Designing a nanobody against a Chitinophaga DUF2750 domain-containing protein

The target, a DUF2750 domain-containing protein from Chitinophaga (possibly a single domain of it): MIDQEEIDNLLAASALDRVEYCIEQIVEAAQVWVLGTESGFTMFTQDEQGVFPVWPYAEFAELLRTGEEKPEAIALERFLQHYLPHFKEQGYKIAIMPLPTGKGVVVSTHDFAEYIQVAQEADDAF

The starting nanobody, numbered sequentially rather than by an antibody scheme: EVQLVESGGGVVQPGGSLRLSCVASRINLRYQIMAWYRQTPGNQRDWLATISLLGGTDYADSVKGRFTVSRDNAKNTVYLQMNSLRPEDTALYYCRDVHFGYWGQGTLVTVSS

All structures and binding effects here came from computation, not measurement.

Step 1. The I33V/H99P form of the binder was predicted to grip the target less tightly than the starting design, which remained the baseline. In CDR1, I33 had rested against target D111, while H99 in CDR3 had hydrogen-bonded to D111 and touched V107. The variant could not be placed reliably. Proline cannot donate that hydrogen bond, a plausible cost, although the replacements were not separated.

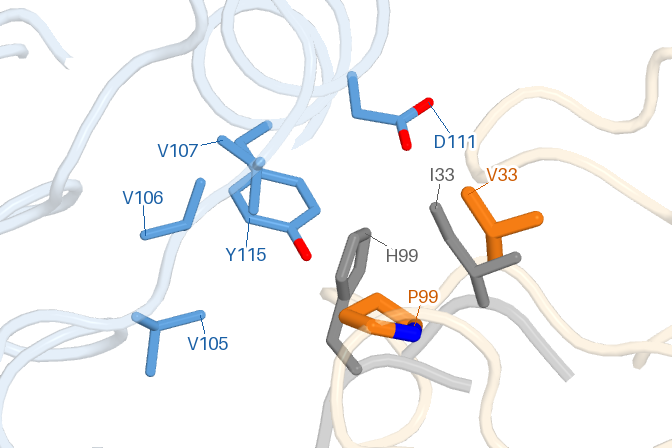
Binder replacements I33V/H99P near target V107 and D111, with old side chains gray, new ones orange and target residues blue. Only one of the repeated predictions is pictured each time, with dashes for its possible hydrogen bonds; the description keeps to bonds found in a majority of the models.

Step 2. The Q32I variant was a stronger predicted binder than the baseline and took its place. Glutamine and isoleucine at this CDR1 position both only grazed target L16, so the contacts did not explain the gain. A hydrophobic side chain may simply have been a better neighbour for the leucine.

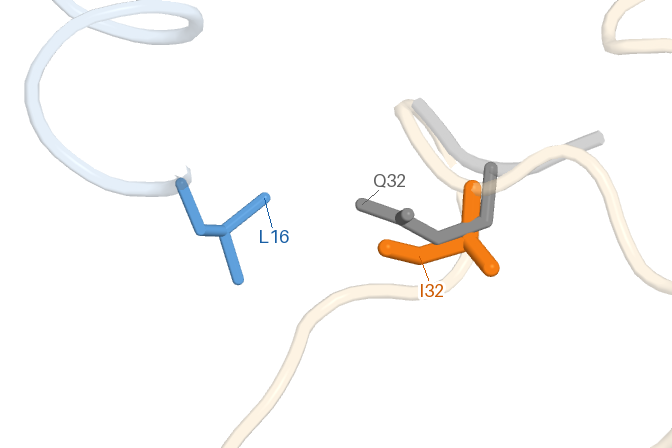
Binder replacement Q32I beside target L16.

Step 3. Predicted binding by the I32T variant trailed far behind that of the baseline, and I32 stayed. The isoleucine had lightly brushed target L16, whereas threonine gave no dependable complex. So faint a contact hardly explained the loss, and neither did polarity alone, since glutamine had been tolerated here.

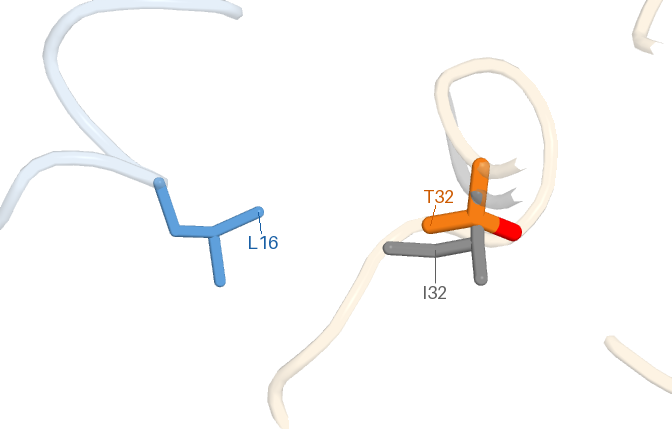
Binder replacement I32T beside target L16.

Step 4. The I33L form was computed to hold the target less tightly and was set aside. Isoleucine had lain against target D111, but leucine scarcely reached it. Binder H99 gained contact with target D111 and Y115, including a hydrogen bond to Y115, without rescuing the result. Because leucine and isoleucine are isomers, shape probably mattered more than size.

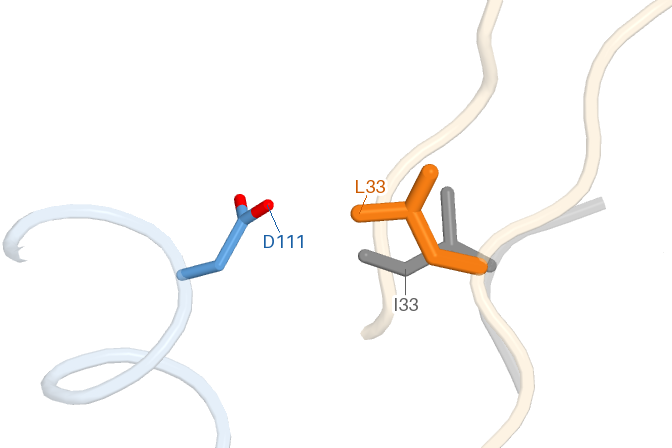
Binder replacement I33L beside target D111.

Step 5. The R30K/H99Y variant was modelled as a stronger binder and became the baseline, with I32 retained. In CDR1, lysine preserved arginine's salt bridge to target E24 and its contact with V118. Y99 kept histidine's contacts with target V105 and V107 and its hydrogen bond to D111, but also leaned against D111 and hydrogen-bonded to the backbone of S108. The longer reach of tyrosine may have suited this strand and loop, though neither replacement was tested alone.

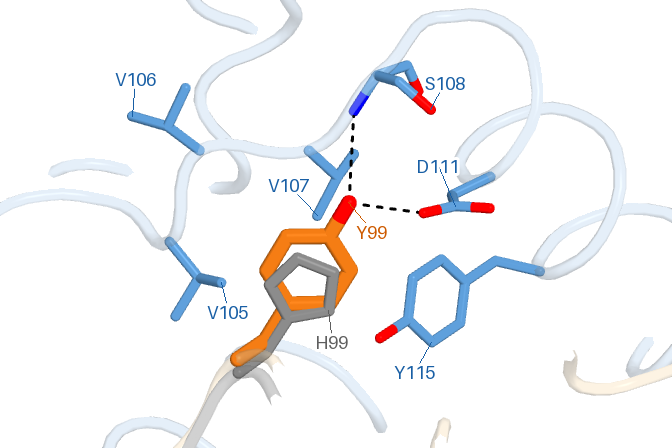
Binder replacement H99Y among target V105, V107, S108 and D111.

Step 6. Computed binding by the Y99L/F100Y variant fell far short of the baseline, which was kept. Y99 had hydrogen-bonded to target S108 and D111, and its CDR3 neighbour F100 had nestled among A15, L16, V19 and V105. No reliable arrangement emerged for the variant. Leucine removed polar bonding capacity while tyrosine brought a hydroxyl to a hydrophobic patch, and either could have hurt.

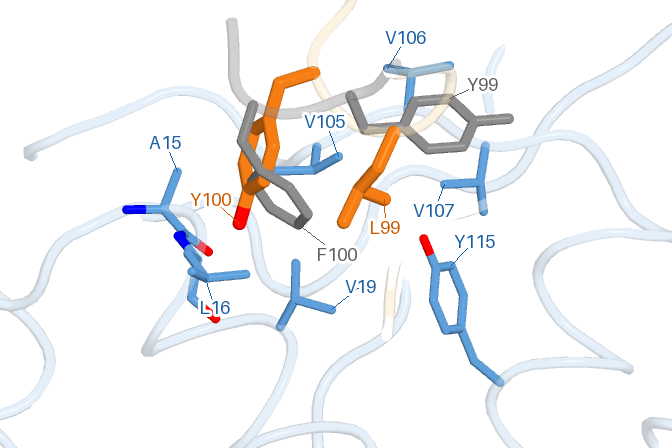
Binder replacements Y99L/F100Y near target A15, L16, V19, V105 and V107.

Step 7. The K30V/S52K form was predicted to grip far less tightly and was dropped. K30 had formed a salt bridge with target E24, and S52 in CDR2 had hydrogen-bonded to E114. The variant's position on the target was uncertain. Valine cannot pair with a charge, and lysine, despite complementing glutamate, may have been too long for the serine's place.

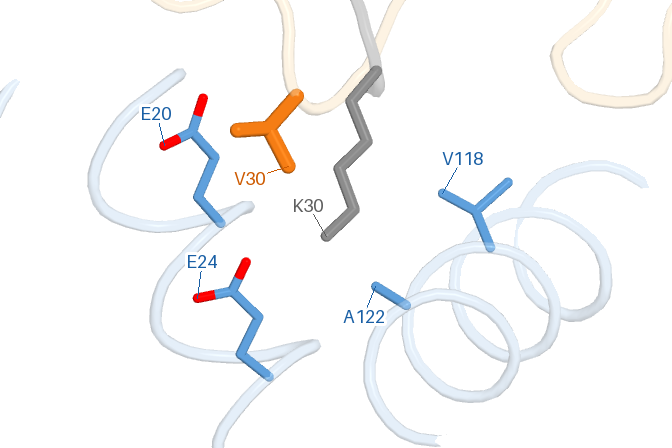
Binder replacement K30V, overlaid on the earlier design's pose, near target E24 and V118.

Step 8. The Y31N/L53Y variant was a much weaker predicted binder, so the baseline stood. Y31 in CDR1 had lain against target E20, E24, Y115 and V118, with a hydrogen bond to E24 and a backbone one to Y115. L53 in CDR2 had touched target E114, Y115 and V118, with a backbone hydrogen bond to E114. The new contacts could not be established, but shrinking one side chain and enlarging the other may have spoiled their fit against the helices.

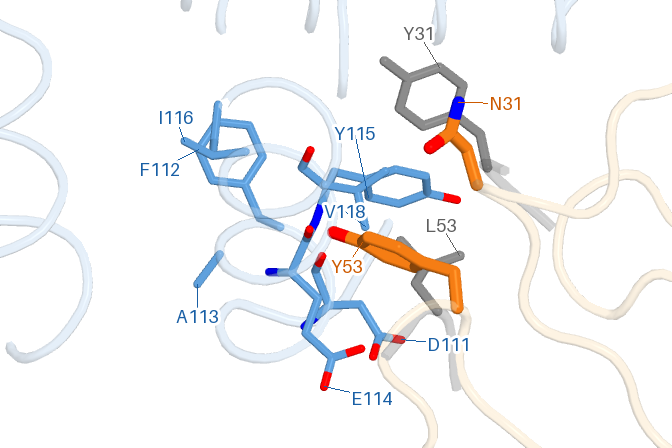
Binder replacements Y31N/L53Y, overlaid on the earlier design's pose, near target E114, Y115 and V118.

Step 9. Modelled binding by the F100Y variant trailed that of the baseline, and F100 stayed. Tyrosine met target A15, L16, V19 and V105, just as phenylalanine had, but the salt bridge from binder K30 to target E24 disappeared. The hydroxyl was probably unwelcome among nonpolar groups and may have shifted the binder. The milder loss than in step 6 suggested that Y99L had added to the damage there.

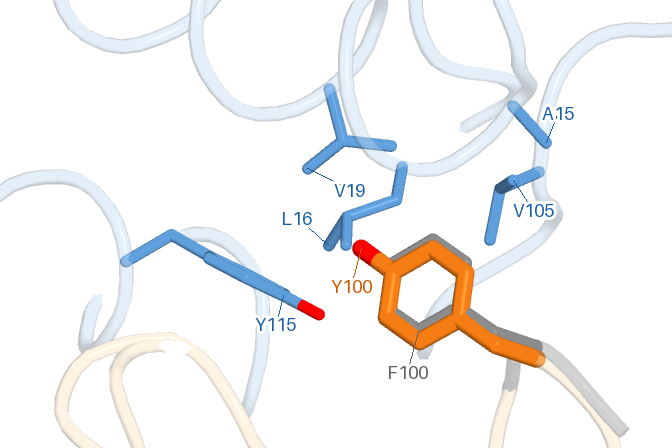
Binder replacement F100Y among target A15, L16, V19 and V105.

Step 10. The L53F/Y99N form was expected to hold the target far less tightly and was not kept. L53 had fitted against target E114, Y115 and V118, while Y99 had stretched from V105 and V107 to S108 and D111. The variant yielded no trustworthy complex. Phenylalanine may have crowded the helix, or asparagine may have been too short to stand in for tyrosine.

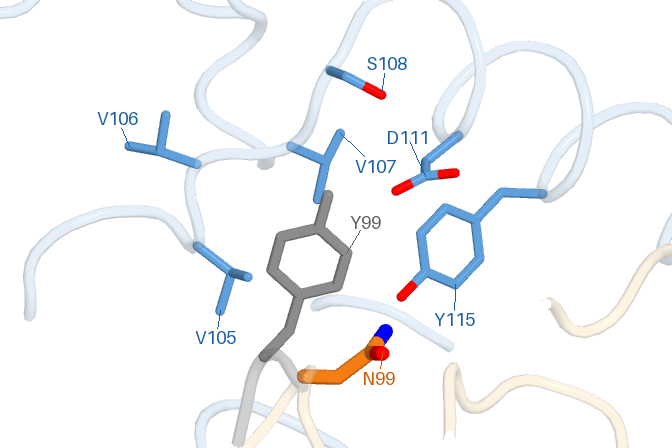
Binder replacement Y99N, overlaid on the earlier design's pose, near target V107, S108 and D111.

Step 11. The Y99N variant was computed to be a much weaker binder, and Y99 was retained. This replacement alone sufficed to leave the binding geometry unresolved, so the effect of L53F in step 10 remained unknown. Asparagine can form hydrogen bonds, but it probably could not cover target V105 and V107 while reaching S108 and D111, as tyrosine had.

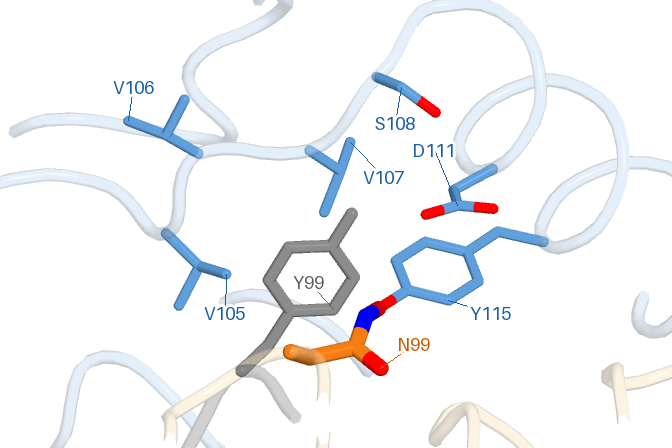
Binder replacement Y99N among target V105, V107, S108 and D111.

Step 12. Predicted binding by the I32V/L54Q variant lagged far behind the baseline, which stayed unchanged. In that baseline, I32 sat against target L16, and L54 in CDR2 covered E114, Q117 and V118, with a backbone hydrogen bond to E114. The variant could not be positioned with confidence. A shorter residue at 32 and a polar one at 54 could each have reduced hydrophobic contact.

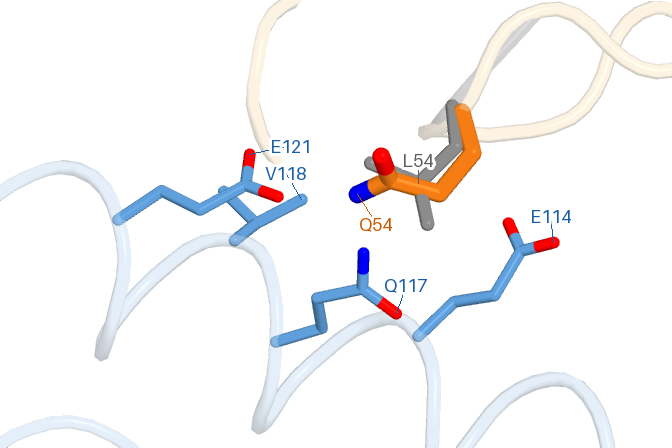
Binder replacement L54Q, overlaid on the earlier design's pose, near target E114, Q117 and V118.

Step 13. The Y31R/Y99L form gripped far less tightly in the prediction and was discarded. The tyrosines had combined ring contacts with hydrogen bonds, Y31 around target E24 and Y115, and Y99 around V107, S108 and D111. No credible bound structure emerged without them. Arginine might seem suited to target E20 and E24, but any attraction did not make up for the combined change.

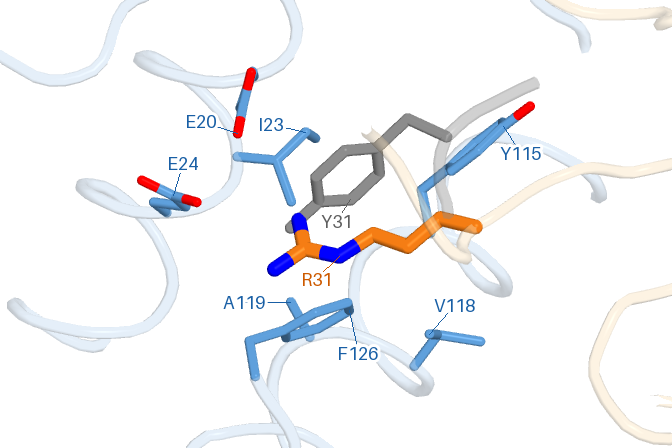
Binder replacement Y31R among target E20, E24, Y115 and V118.

Step 14. The L53M/F100Q variant was a far weaker modelled binder and was not adopted. L53 had lain along target E114, Y115 and V118, and F100 had occupied the patch around L16 and V19. Their successors' contacts were uncertain. Polar glutamine seemed a poor match for that patch, although the more flexible methionine may also have contributed.

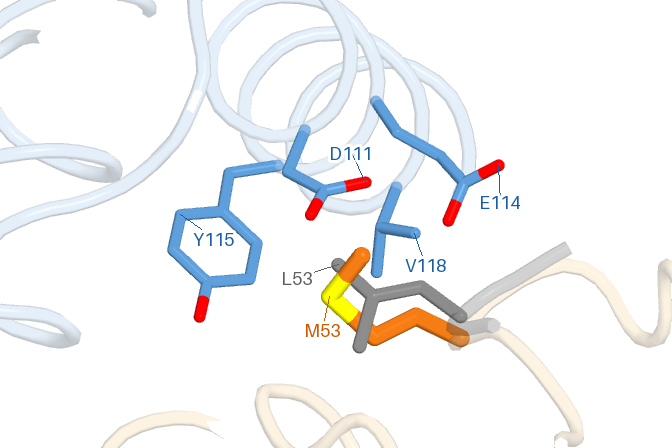
Binder replacement L53M near target E114, Y115 and V118.

Step 15. Computed binding by the L54R/Y99T variant was far below that of the baseline, so both residues stayed as before. L54 had covered target E114, Q117 and V118, and Y99 had linked V105 and V107 with S108 and D111. The variant found no well-defined placement. Threonine probably lacked the necessary reach, as suggested for asparagine, but arginine's share of the loss was unknown.

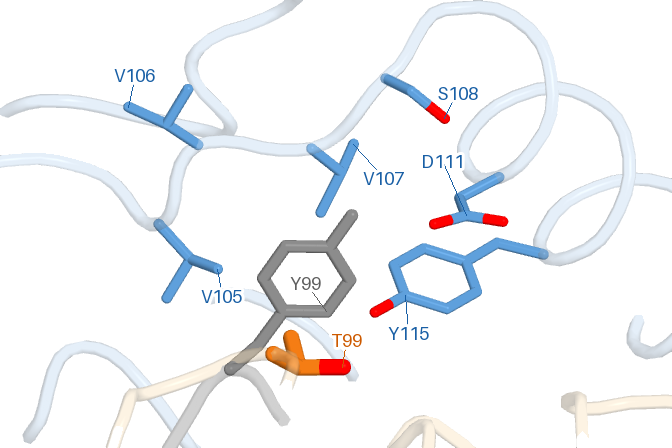
Binder replacement Y99T among target V105, V107, S108 and D111.

Step 16. The L54F/F100M form was predicted to hold the target much less tightly and was left behind. L54 had rested on the target helix around V118, and F100 against A15, L16, V19 and V105. No dependable contacts could be assigned afterwards. Both new residues were hydrophobic, which suggested that at least one site also required a particular shape.

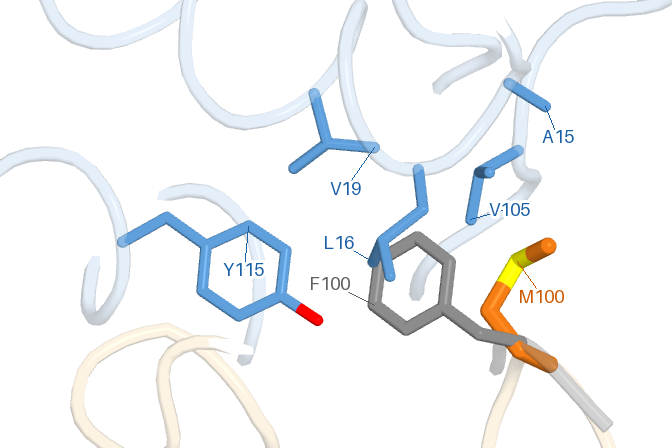
Binder replacement F100M among target A15, L16, V19 and V105.

Step 17. The I27V/G101D variant was a stronger predicted binder and became the baseline. Valine in CDR1 touched target L16 as isoleucine had, and position 101 in CDR3 made no lasting target contact as either glycine or aspartate. The contacts therefore did not explain the gain. Replacing glycine may have stiffened the loop beside F100, but neither change was isolated.

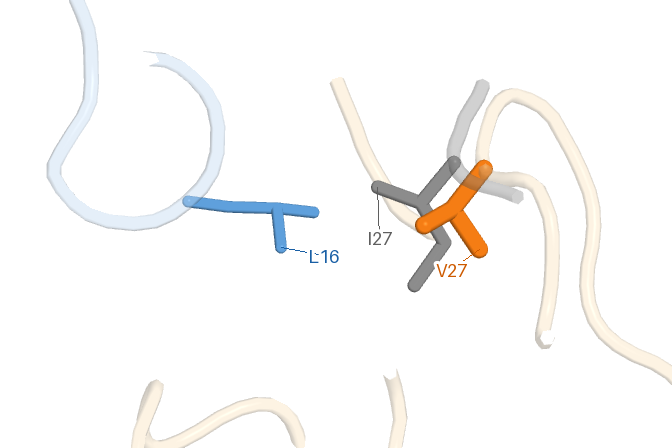
Binder replacement I27V beside target L16.

Step 18. Modelled binding by the Y31N variant fell far behind that of the new baseline, and Y31 stayed. Tyrosine had spanned target E20, E24, Y115 and V118 and hydrogen-bonded to E24, whereas asparagine left the complex ill-defined. Unlike step 8, this step isolated position 31, where a small polar group apparently could not replace a ring bridging the helices.

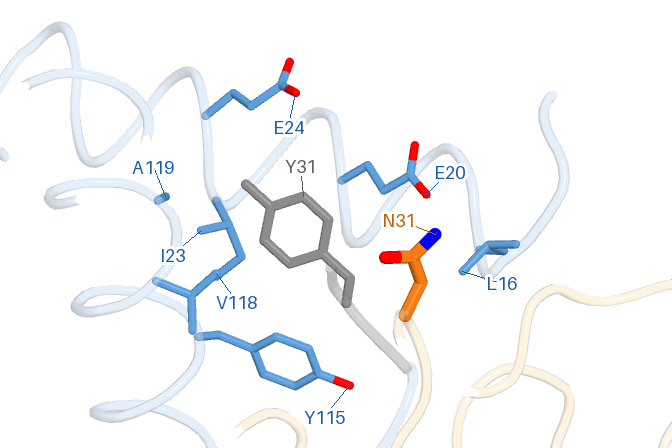
Binder replacement Y31N among target E20, E24, Y115 and V118.

Step 19. The I32V/S52T form was computed to grip less tightly and was not kept. Threonine preserved serine's hydrogen bond to target E114, but valine did not sustain isoleucine's contact with L16. The salt bridge from binder K30 to target E24 also vanished. These losses plausibly accounted for the result, though neither replacement could be blamed alone.

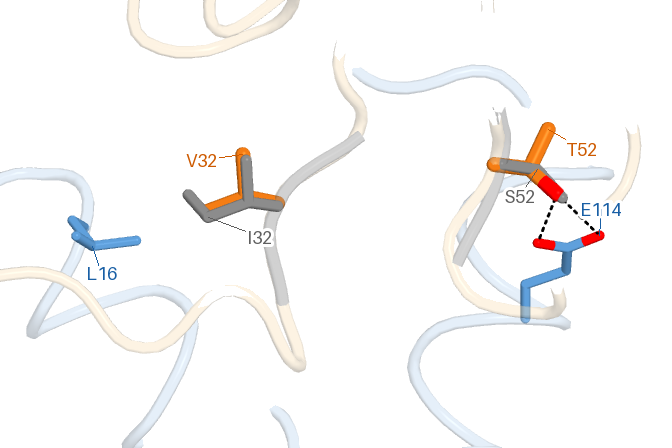
Binder replacements I32V/S52T near target L16 and E114.

The best design overall was the baseline from step 17, which carried I27V/R30K/Q32I/H99Y/G101D. It was predicted to bind far better than the starting nanobody, and its interface was modelled with confidence.

Its sequence: EVQLVESGGGVVQPGGSLRLSCVASRVNLKYIIMAWYRQTPGNQRDWLATISLLGGTDYADSVKGRFTVSRDNAKNTVYLQMNSLRPEDTALYYCRDVYFDYWGQGTLVTVSS

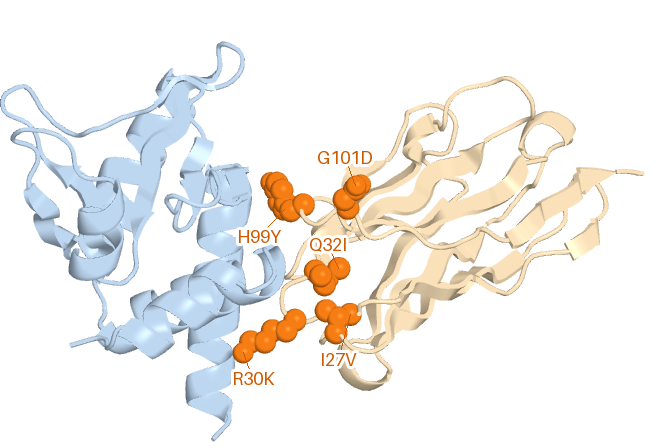
The whole final complex, with the target pale blue, the binder pale orange and side chains that differ from the start as orange spheres.

For this target, the predictions favored a binder built around aromatic side chains at 31, 99 and 100, each supported by a single replacement that weakened computed binding. Tyrosine at 31 bridged the target helices and hydrogen-bonded to E24. Tyrosine at 99 covered the target strand from V105 to V107 while bonding to D111 and the S108 backbone. Phenylalanine at 100 matched the nonpolar patch of target A15, L16, V19 and V105.

Around these, the predictions favored isoleucines at binder positions 32 and 33, against target L16 and D111 respectively. Less certainly, because the evidence came from paired replacements, they favored a positive residue at 30 facing target E24, serine at 52 bonding to target E114, leucines at 53 and 54 along that helix, and V27 together with D101. The changes to avoid were short polar residues at 31 or 99, an added hydroxyl at 100, threonine at 32 and leucine at 33.